# Designing a nanobody against mitomycin resistance protein

The target is mitomycin resistance protein from the Terrabacteria group: MHDDNLRQLTTIPNVGPAIARRLLRLGITSPAGLRDQDPEDLFVRCSLLAGHPEDPCLLDTLRAAVDVANGEPPRPWWHYSRERKLSRI

The starting nanobody, numbered sequentially along its chain: EVQLQASGGGLVQAGGSLRLSCAASGRTPSIIETAWFRQAPGKEREFVTAIRADGGWTSYTDSVKGRFTISRDNAKNTVYLEMNSLKPEDTAVYYCATYQRLGVLRRRGDDGKLYWGQGTQVTVSS

Predicted structure:
């Protein structure tokens, strides 16, 4: 059951085992479970579990994963990194 | 500095209800999200529910949807977790935690500050 959830989650582009385990701790057990999630809120919850603010690359990966779950074409994580850096202030 | 006091735990029969409170004191205006996590014996700490400070968005882990309700009282700087239809698998230590951020950029590393409350034990007997 955990193993099946991890395998399903790691089919998401750029989501490896470490990120998949974070999603499981957030109650997300499949790619479909990302559809109604806000990636910034996921990042906040991951950071709370980690005990420190997570790396901004995690937010980039979460934004990419949520977009794919909502039916957007897959994009590399560096696309999201570029958008985040352009919106810096 | 933010200090969090979680309270309201206890022993309850399956099907019963409890209300947990997470009272925040100190410099609270920068809290952007408050969340409840739980840790059952022998398991990793897991997410239960969260609410944004603006009250516009809540999230629940699937196993508690329809049974648990998170709410916020801004005047008291307190977040509540109403737990109904409790099951033995809800038995855990429940923790509240806040994410505090000032400034313009969200989710930037050192700009975020995290605070955890002490846990409150919830035990659901069958």
């Amino acid at each position: 059951m955990h193993d099946d959830n991890l395998r399903q989650l790691t089919t998401i582009p750029n989501v490896g085992p470490a990120i998949a385990r974070r999603l499981l701790r957030l109650g997300i057990t499949s790619p479909a479970g990302l559809r109604d999630q806000d990636p910034e809120d996921l990042f906040v919850r991951c950071s709370l579990l980690a005990g420190h603010p997570e790396d901004p690359c995690l937010l980039d990966t979460l934004r990419a994963a949520v977009d794919v779950a909502n039916g957007e074409p897959p994009r590399p994580w560096w696309h999201y990194s570029r958008e985040r850096k352009l919106s810096r202030i | 500095e933010v200090q969090l006091q979680a309270s309201g735990g206890g022993l309850v029969q399956a099907g019963g209800s409890l209300r947990l409170s997470c009272a925040a004191s100190g410099r609270t205006p920068s809290i952007i999200e408050t969340a409840w996590f739980r840790q059952a014996p022998g398991k990793e700490r897991e997410f239960v529910t969260a609410i944004r400070a603006d009250g516009g968005w809540t999230s629940y882990t699937d196993s508690v949807k329809g049974r648990f309700t998170i709410s916020r009282d801004n005047a008291k700087n307190t977040v509540y977790l109403e737990m109904n239809s409790l099951k033995p698998e809800d038995t855990a230590v429940y923790y509240c935690a806040t994410y505090q951020r000032l400034g313009v950029l969200r989710r930037r590393g050192d700009d975020g500050k995290l605070y955890w409350g002490q846990g409150t034990q919830v035990t659901v007997s069958s």

All structures and outcomes here are computational predictions, not measurements.

## Round 1

The binder's Leu105, in CDR3, has no steady contact with the target. What happens to binding when we change Leu105 to Lys?

It probably stays level. The lysine only grazes the target's Ile89, so the starting design remains the reference, our best so far.

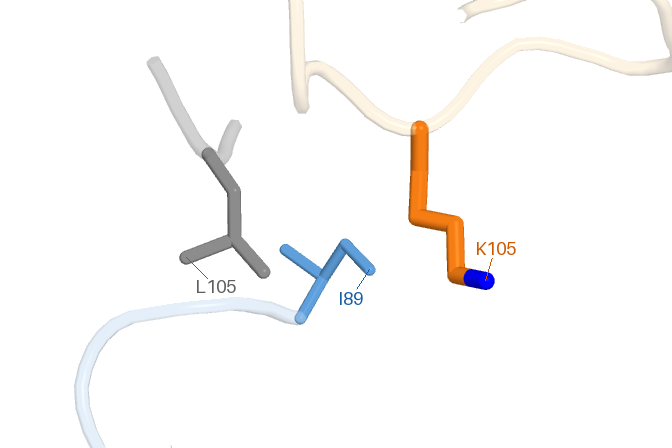
Leu105 to Lys beside the target's Ile89, with the old side chain gray, the new one orange and target residues blue. These views use one predicted model apiece and draw its polar contacts as dashes; the text follows the consensus of the predictions, so the two can differ.

## Round 2

Ser59, in the binder's CDR2, hydrogen-bonds to the target's Arg45. What does Ser59 to Ile do to affinity?

Predicted affinity hardly moves, and we keep serine. Isoleucine rests against that arginine without a hydrogen bond, and the pose shifts, exchanging contacts around the target's Leu48. Gains and losses may cancel.

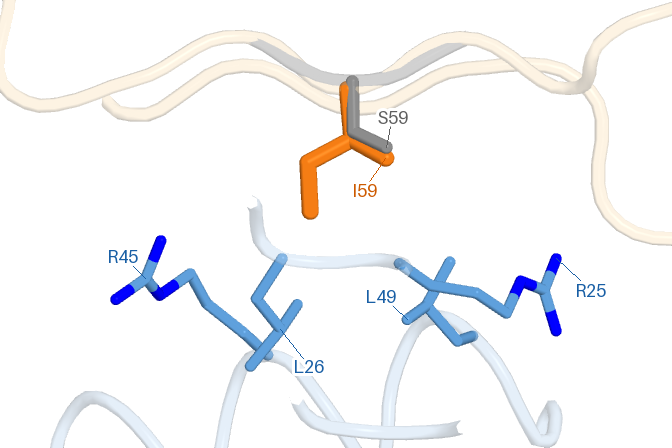
Ser59 to Ile, with the target's Arg25, Leu26, Arg45 and Leu49.

## Round 3

The binder's Gly112, in CDR3, just brushes the target's Pro53. With Gly112 to Glu, is binding tightened or loosened?

Tightened, by the look of the prediction, and this becomes the reference. Glutamate lies against the proline, although the binder's Glu33 loses contact with the target's Asp41. No new salt bridge appears, so the gain may come from covering a ring that glycine, lacking a side chain, hardly reaches.

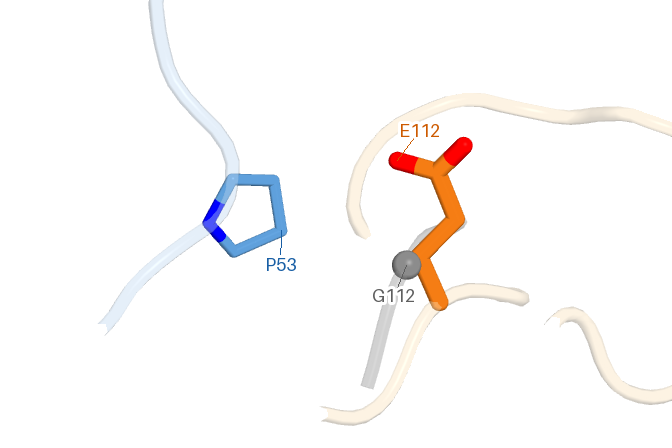
Gly112 to Glu, with the target's Pro53.

## Round 4

Ala50, in the binder's CDR2, lightly touches the target's Arg45. Does Ala50 to Lys damage the interface?

Yes, predicted binding suffers badly, and alanine stays. The complex can no longer be modelled with confidence, so we have no new contacts to read. Plausibly, a long, positive side chain crowds the arginine and repels it.

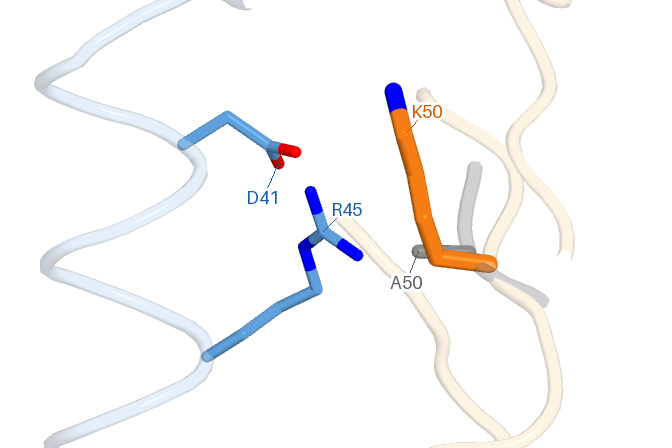
Ala50 to Lys, with the target's Asp41 and Arg45.

## Round 5

The binder's Arg108, in CDR3, skims the target's Pro56 and Arg88. Could Arg108 to Trp boost binding?

Yes, it is predicted to, and tryptophan joins the reference. Its rings settle against the target's Glu40, Phe43, Val44 and Leu59. The likely benefit is burial of a largely hydrophobic patch, perhaps helped by removing a positive charge near Arg88.

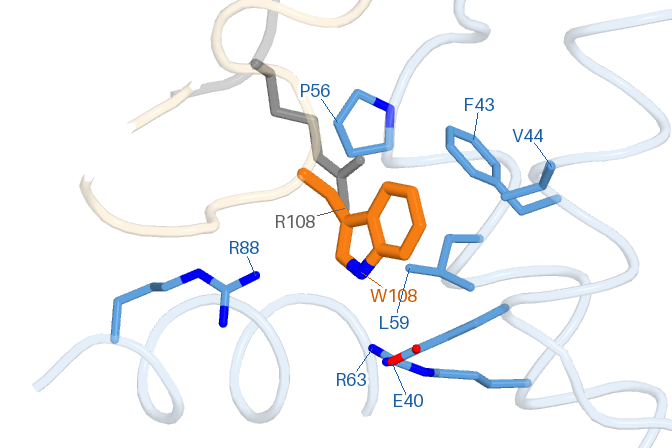
Arg108 to Trp, with target residues including Glu40, Phe43, Val44, Leu59 and Arg88.

## Round 6

Next door, the binder's Arg107 makes glancing contact with the target's Arg88. What happens with Arg107 to Lys?

Binding probably stays level, and the reference stands. Lysine keeps the charge and merely brushes the target's Ser87, trading one marginal contact for another.

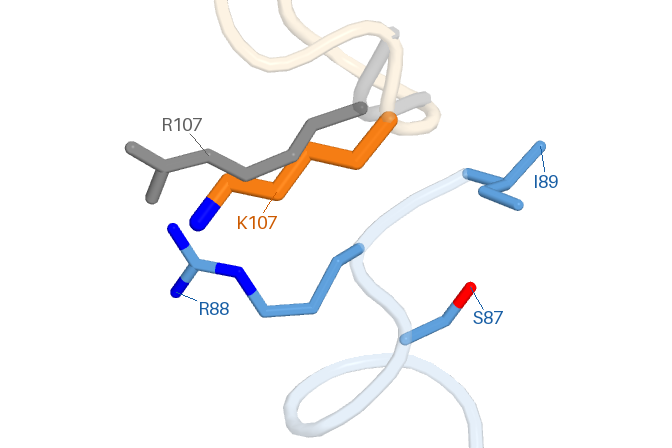
Arg107 to Lys, with the target's Ser87, Arg88 and Ile89.

## Round 7

Trp57, in the binder's CDR2, now sits loosely beside the target's Asp36, Asp38 and Asp41. What does Trp57 to Arg do to affinity?

It raises predicted affinity, giving us a new reference. Arginine forms salt bridges with Asp38 and Asp41, suggesting that this acidic patch prefers a positive charge to an aromatic ring. Elsewhere, the binder's Phe37 gains contact with the target's Arg45, while the binder's Leu114 leaves the target's Pro53.

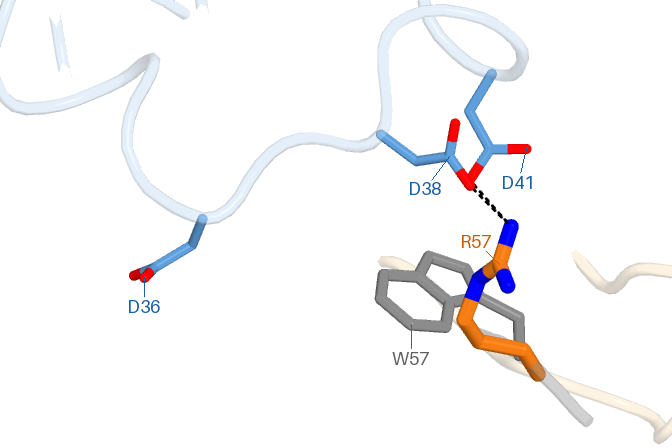
Trp57 to Arg, with the target's Asp36, Asp38 and Asp41.

## Round 8

The binder's Tyr99, in CDR3, lies across the target's Val44, Ser47 and Leu48. Does Tyr99 to Val tighten or loosen binding?

The prediction is looser binding, so tyrosine stays. Valine still meets Val44 and Leu48 but loses Ser47. It is hydrophobic, but probably too small to cover this stretch of helix.

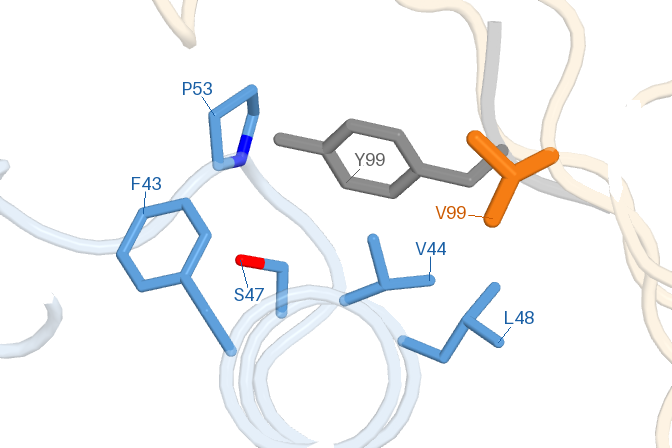
Tyr99 to Val, with target residues including Val44, Ser47 and Leu48.

## Round 9

Arg101, in the binder's CDR3, has no lasting contact with the target. Does Arg101 to Ser harm the interface?

No, binding likely holds, and the reference is unchanged. Serine grazes the target's Ile89, which also gains a backbone hydrogen bond with the binder's Arg106 and contact with its Trp108. The binder's Leu114 regains the target's Pro53. These additions do not explain the level result.

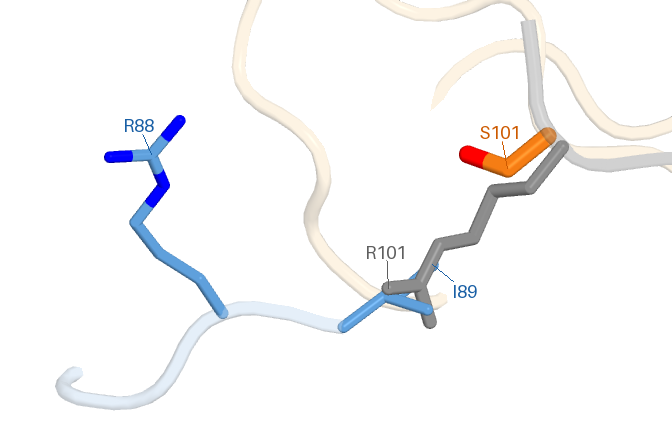
Arg101 to Ser, with the target's Arg88 and Ile89.

## Round 10

Return to the binder's Ser59 and its hydrogen bond to the target's Arg45. Could Ser59 to Thr strengthen binding?

No, it likely stays level, and serine remains. Threonine keeps the hydrogen bond and also leans on the arginine. Since isoleucine was tolerated too, neither the hydroxyl nor a little extra bulk seems decisive.

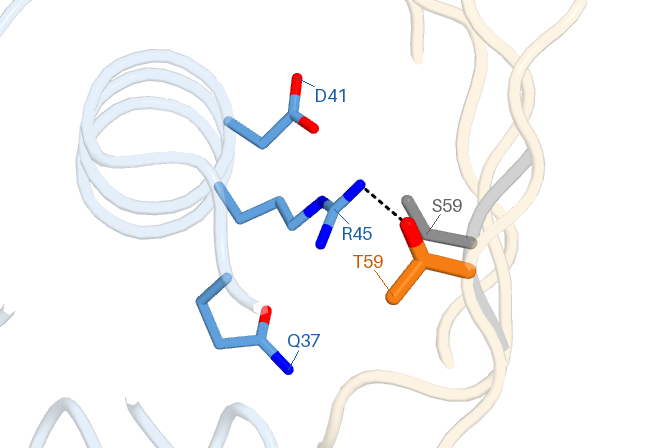
Ser59 to Thr, with the target's Gln37, Asp41 and Arg45.

## Round 11

The binder's Tyr99 still covers the target's Val44, Ser47 and Leu48. What happens with Tyr99 to Phe?

Binding is expected to stay about the same, so we keep tyrosine. Phenylalanine holds Val44 and Ser47 but loses Leu48, while the binder's Leu114 picks up the target's Pro53. The ring appears to matter more than the hydroxyl.

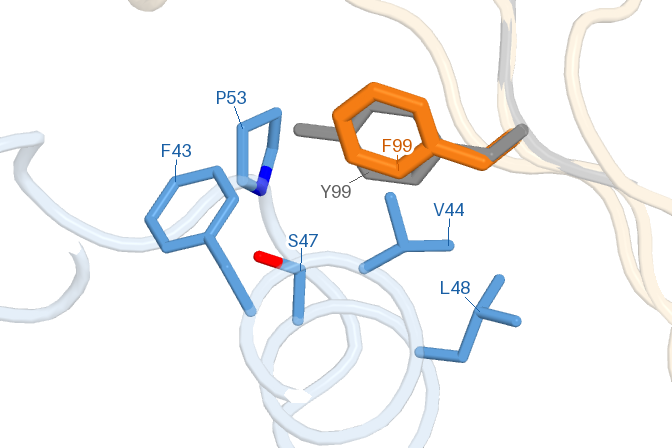
Tyr99 to Phe, with target residues including Val44, Ser47 and Leu48.

## Round 12

The binder's Leu114, in CDR3, nestles against the target's Ser47, Leu48, Gly51 and His52. What does Leu114 to Val do to affinity?

It leaves predicted affinity much as it was, and leucine stays. Valine keeps those partners and adds the target's Pro53. Meanwhile, the binder's Phe37 loses the target's Arg45, and the binder's own Arg45 loses the target's Leu49. Either aliphatic side chain seems to fit.

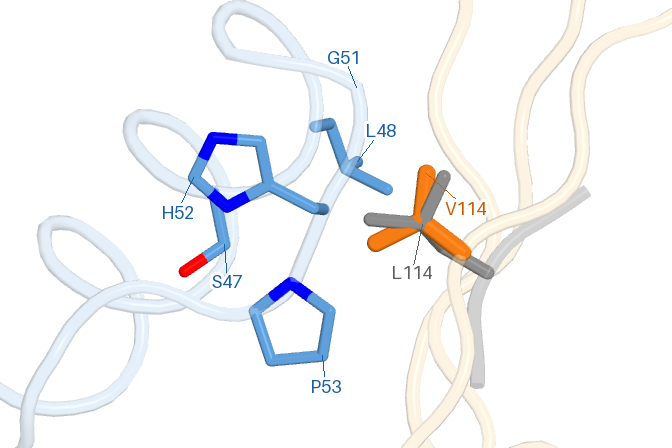
Leu114 to Val, with the target's Ser47, Leu48, Gly51, His52 and Pro53.

## Round 13

The binder's Arg57 forms salt bridges with the target's Asp38 and Asp41. With Arg57 to Lys, is binding tightened or loosened?

Seemingly neither, in the model, and arginine is retained. Lysine pairs only with Asp41, which suggests that bringing a positive charge to this patch matters more than reaching Asp38.

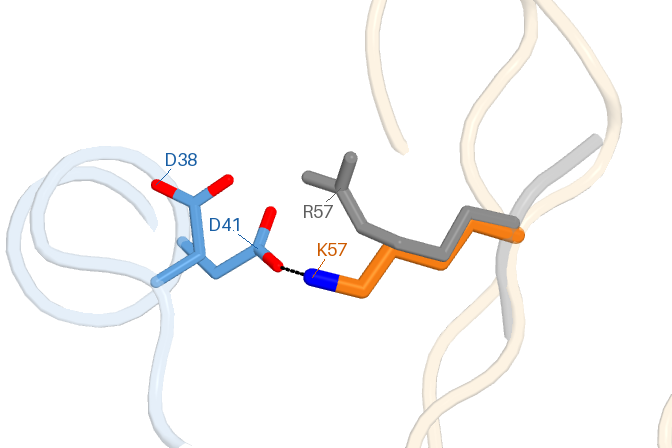
Arg57 to Lys, with the target's Asp38 and Asp41.

## Round 14

In the current reference, the binder's Arg107 rests against the target's Arg88. Does Arg107 to Gln damage the interface?

No, binding likely holds, and the reference stands. Glutamine keeps the contact and adds a hydrogen bond to Arg88. That bond may be worth little near the end of the target's chain, where water probably competes for it.

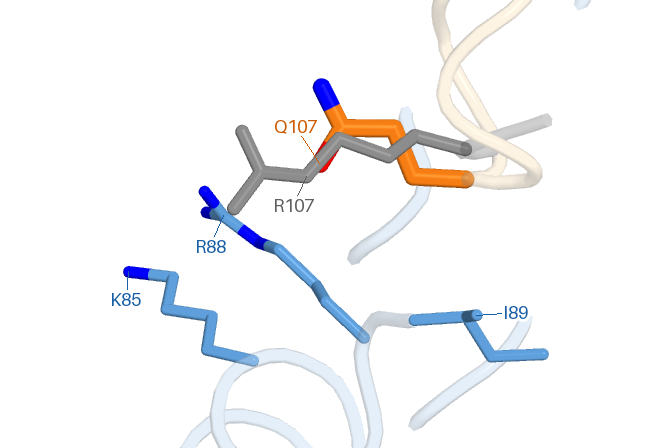
Arg107 to Gln, with the target's Lys85, Arg88 and Ile89.

## Round 15

Take the binder's Arg107 again, lying against the target's Arg88. Could Arg107 to Asp boost binding?

No, predicted binding stays level, and we keep arginine. Aspartate forms salt bridges with the target's Arg84 and Arg88, and the binder's Leu114 regains the target's Pro53. Positive, neutral and negative residues fare alike here, perhaps because exposed interactions barely repay the cost of shedding water.

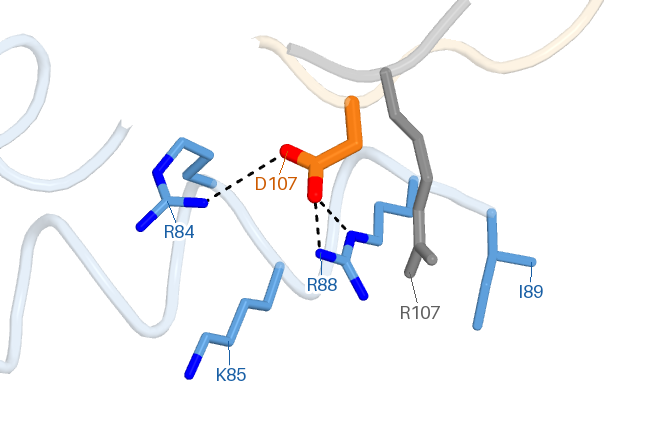
Arg107 to Asp, with the target's Arg84, Lys85, Arg88 and Ile89.

## Round 16

Consider the binder's Tyr99 against the target's Val44, Ser47 and Leu48. What happens to binding with Tyr99 to His?

It probably deteriorates sharply, so tyrosine stays. Histidine keeps only Val44. The binder's Glu33, Trp108 and Glu112 also lose the target's Val44, Glu40 and Pro53, respectively. With phenylalanine tolerated and valine weaker in the predictions, this site seems to need both size and hydrophobicity, which histidine's smaller, polar ring lacks.

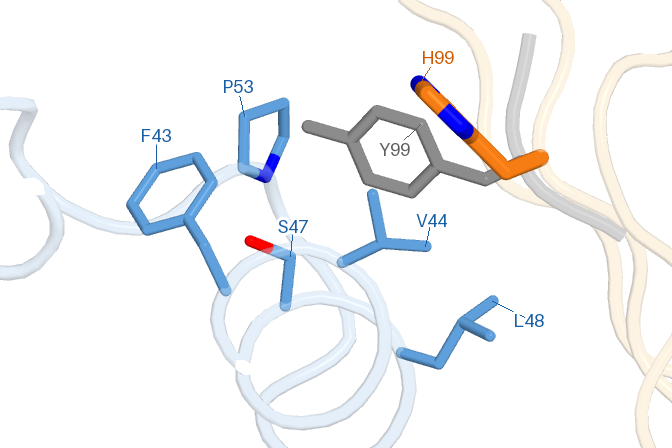
Tyr99 to His, with target residues including Val44, Ser47, Leu48 and Pro53.

## What the target wants

The best design carries Gly112 to Glu, Arg108 to Trp and Trp57 to Arg. Its interface is modelled with confidence, and its predicted binding is far better than at the start.

Its sequence is: EVQLQASGGGLVQAGGSLRLSCAASGRTPSIIETAWFRQAPGKEREFVTAIRADGGRTSYTDSVKGRFTISRDNAKNTVYLEMNSLKPEDTAVYYCATYQRLGVLRRWGDDEKLYWGQGTQVTVSS

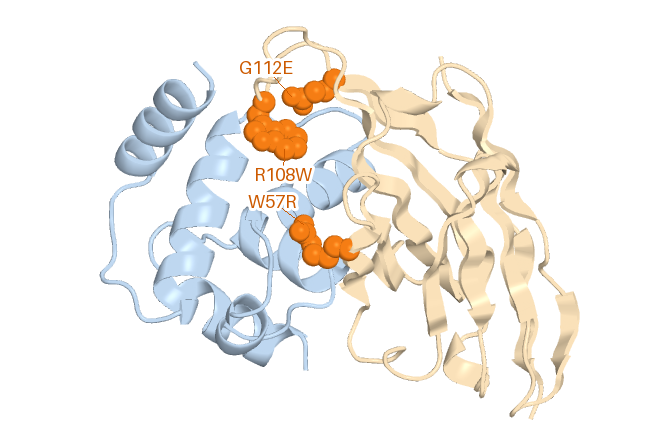
The final complex, with the target pale blue, the binder pale orange and the changed side chains as orange spheres.

The predictions favor hydrophobic cover for the target's helix from Glu40 to Leu49. That means tryptophan at binder position 108, tyrosine or phenylalanine at 99, and leucine or valine at 114. Just beyond the helix, glutamate at binder position 112 covers the target's Pro53. Beside the target's Asp38 and Asp41, the predictions favor arginine or lysine at binder position 57.

Other contacts come from residues never varied, so their importance is untested. The binder's Phe37, Phe47, Ala97 and Trp116 meet the target's leucines, while its Glu33, Glu44 and Arg52 form salt bridges with the target's Arg45, Arg25 and Asp41, respectively.

Binder positions 59, 101, 105 and 107 tolerate the changes tried but offer no predicted gain, even with added hydrogen bonds or salt bridges. The predictions favor avoiding small or polar replacements for the ring at binder position 99, and keeping alanine rather than a long, positive lysine at 50.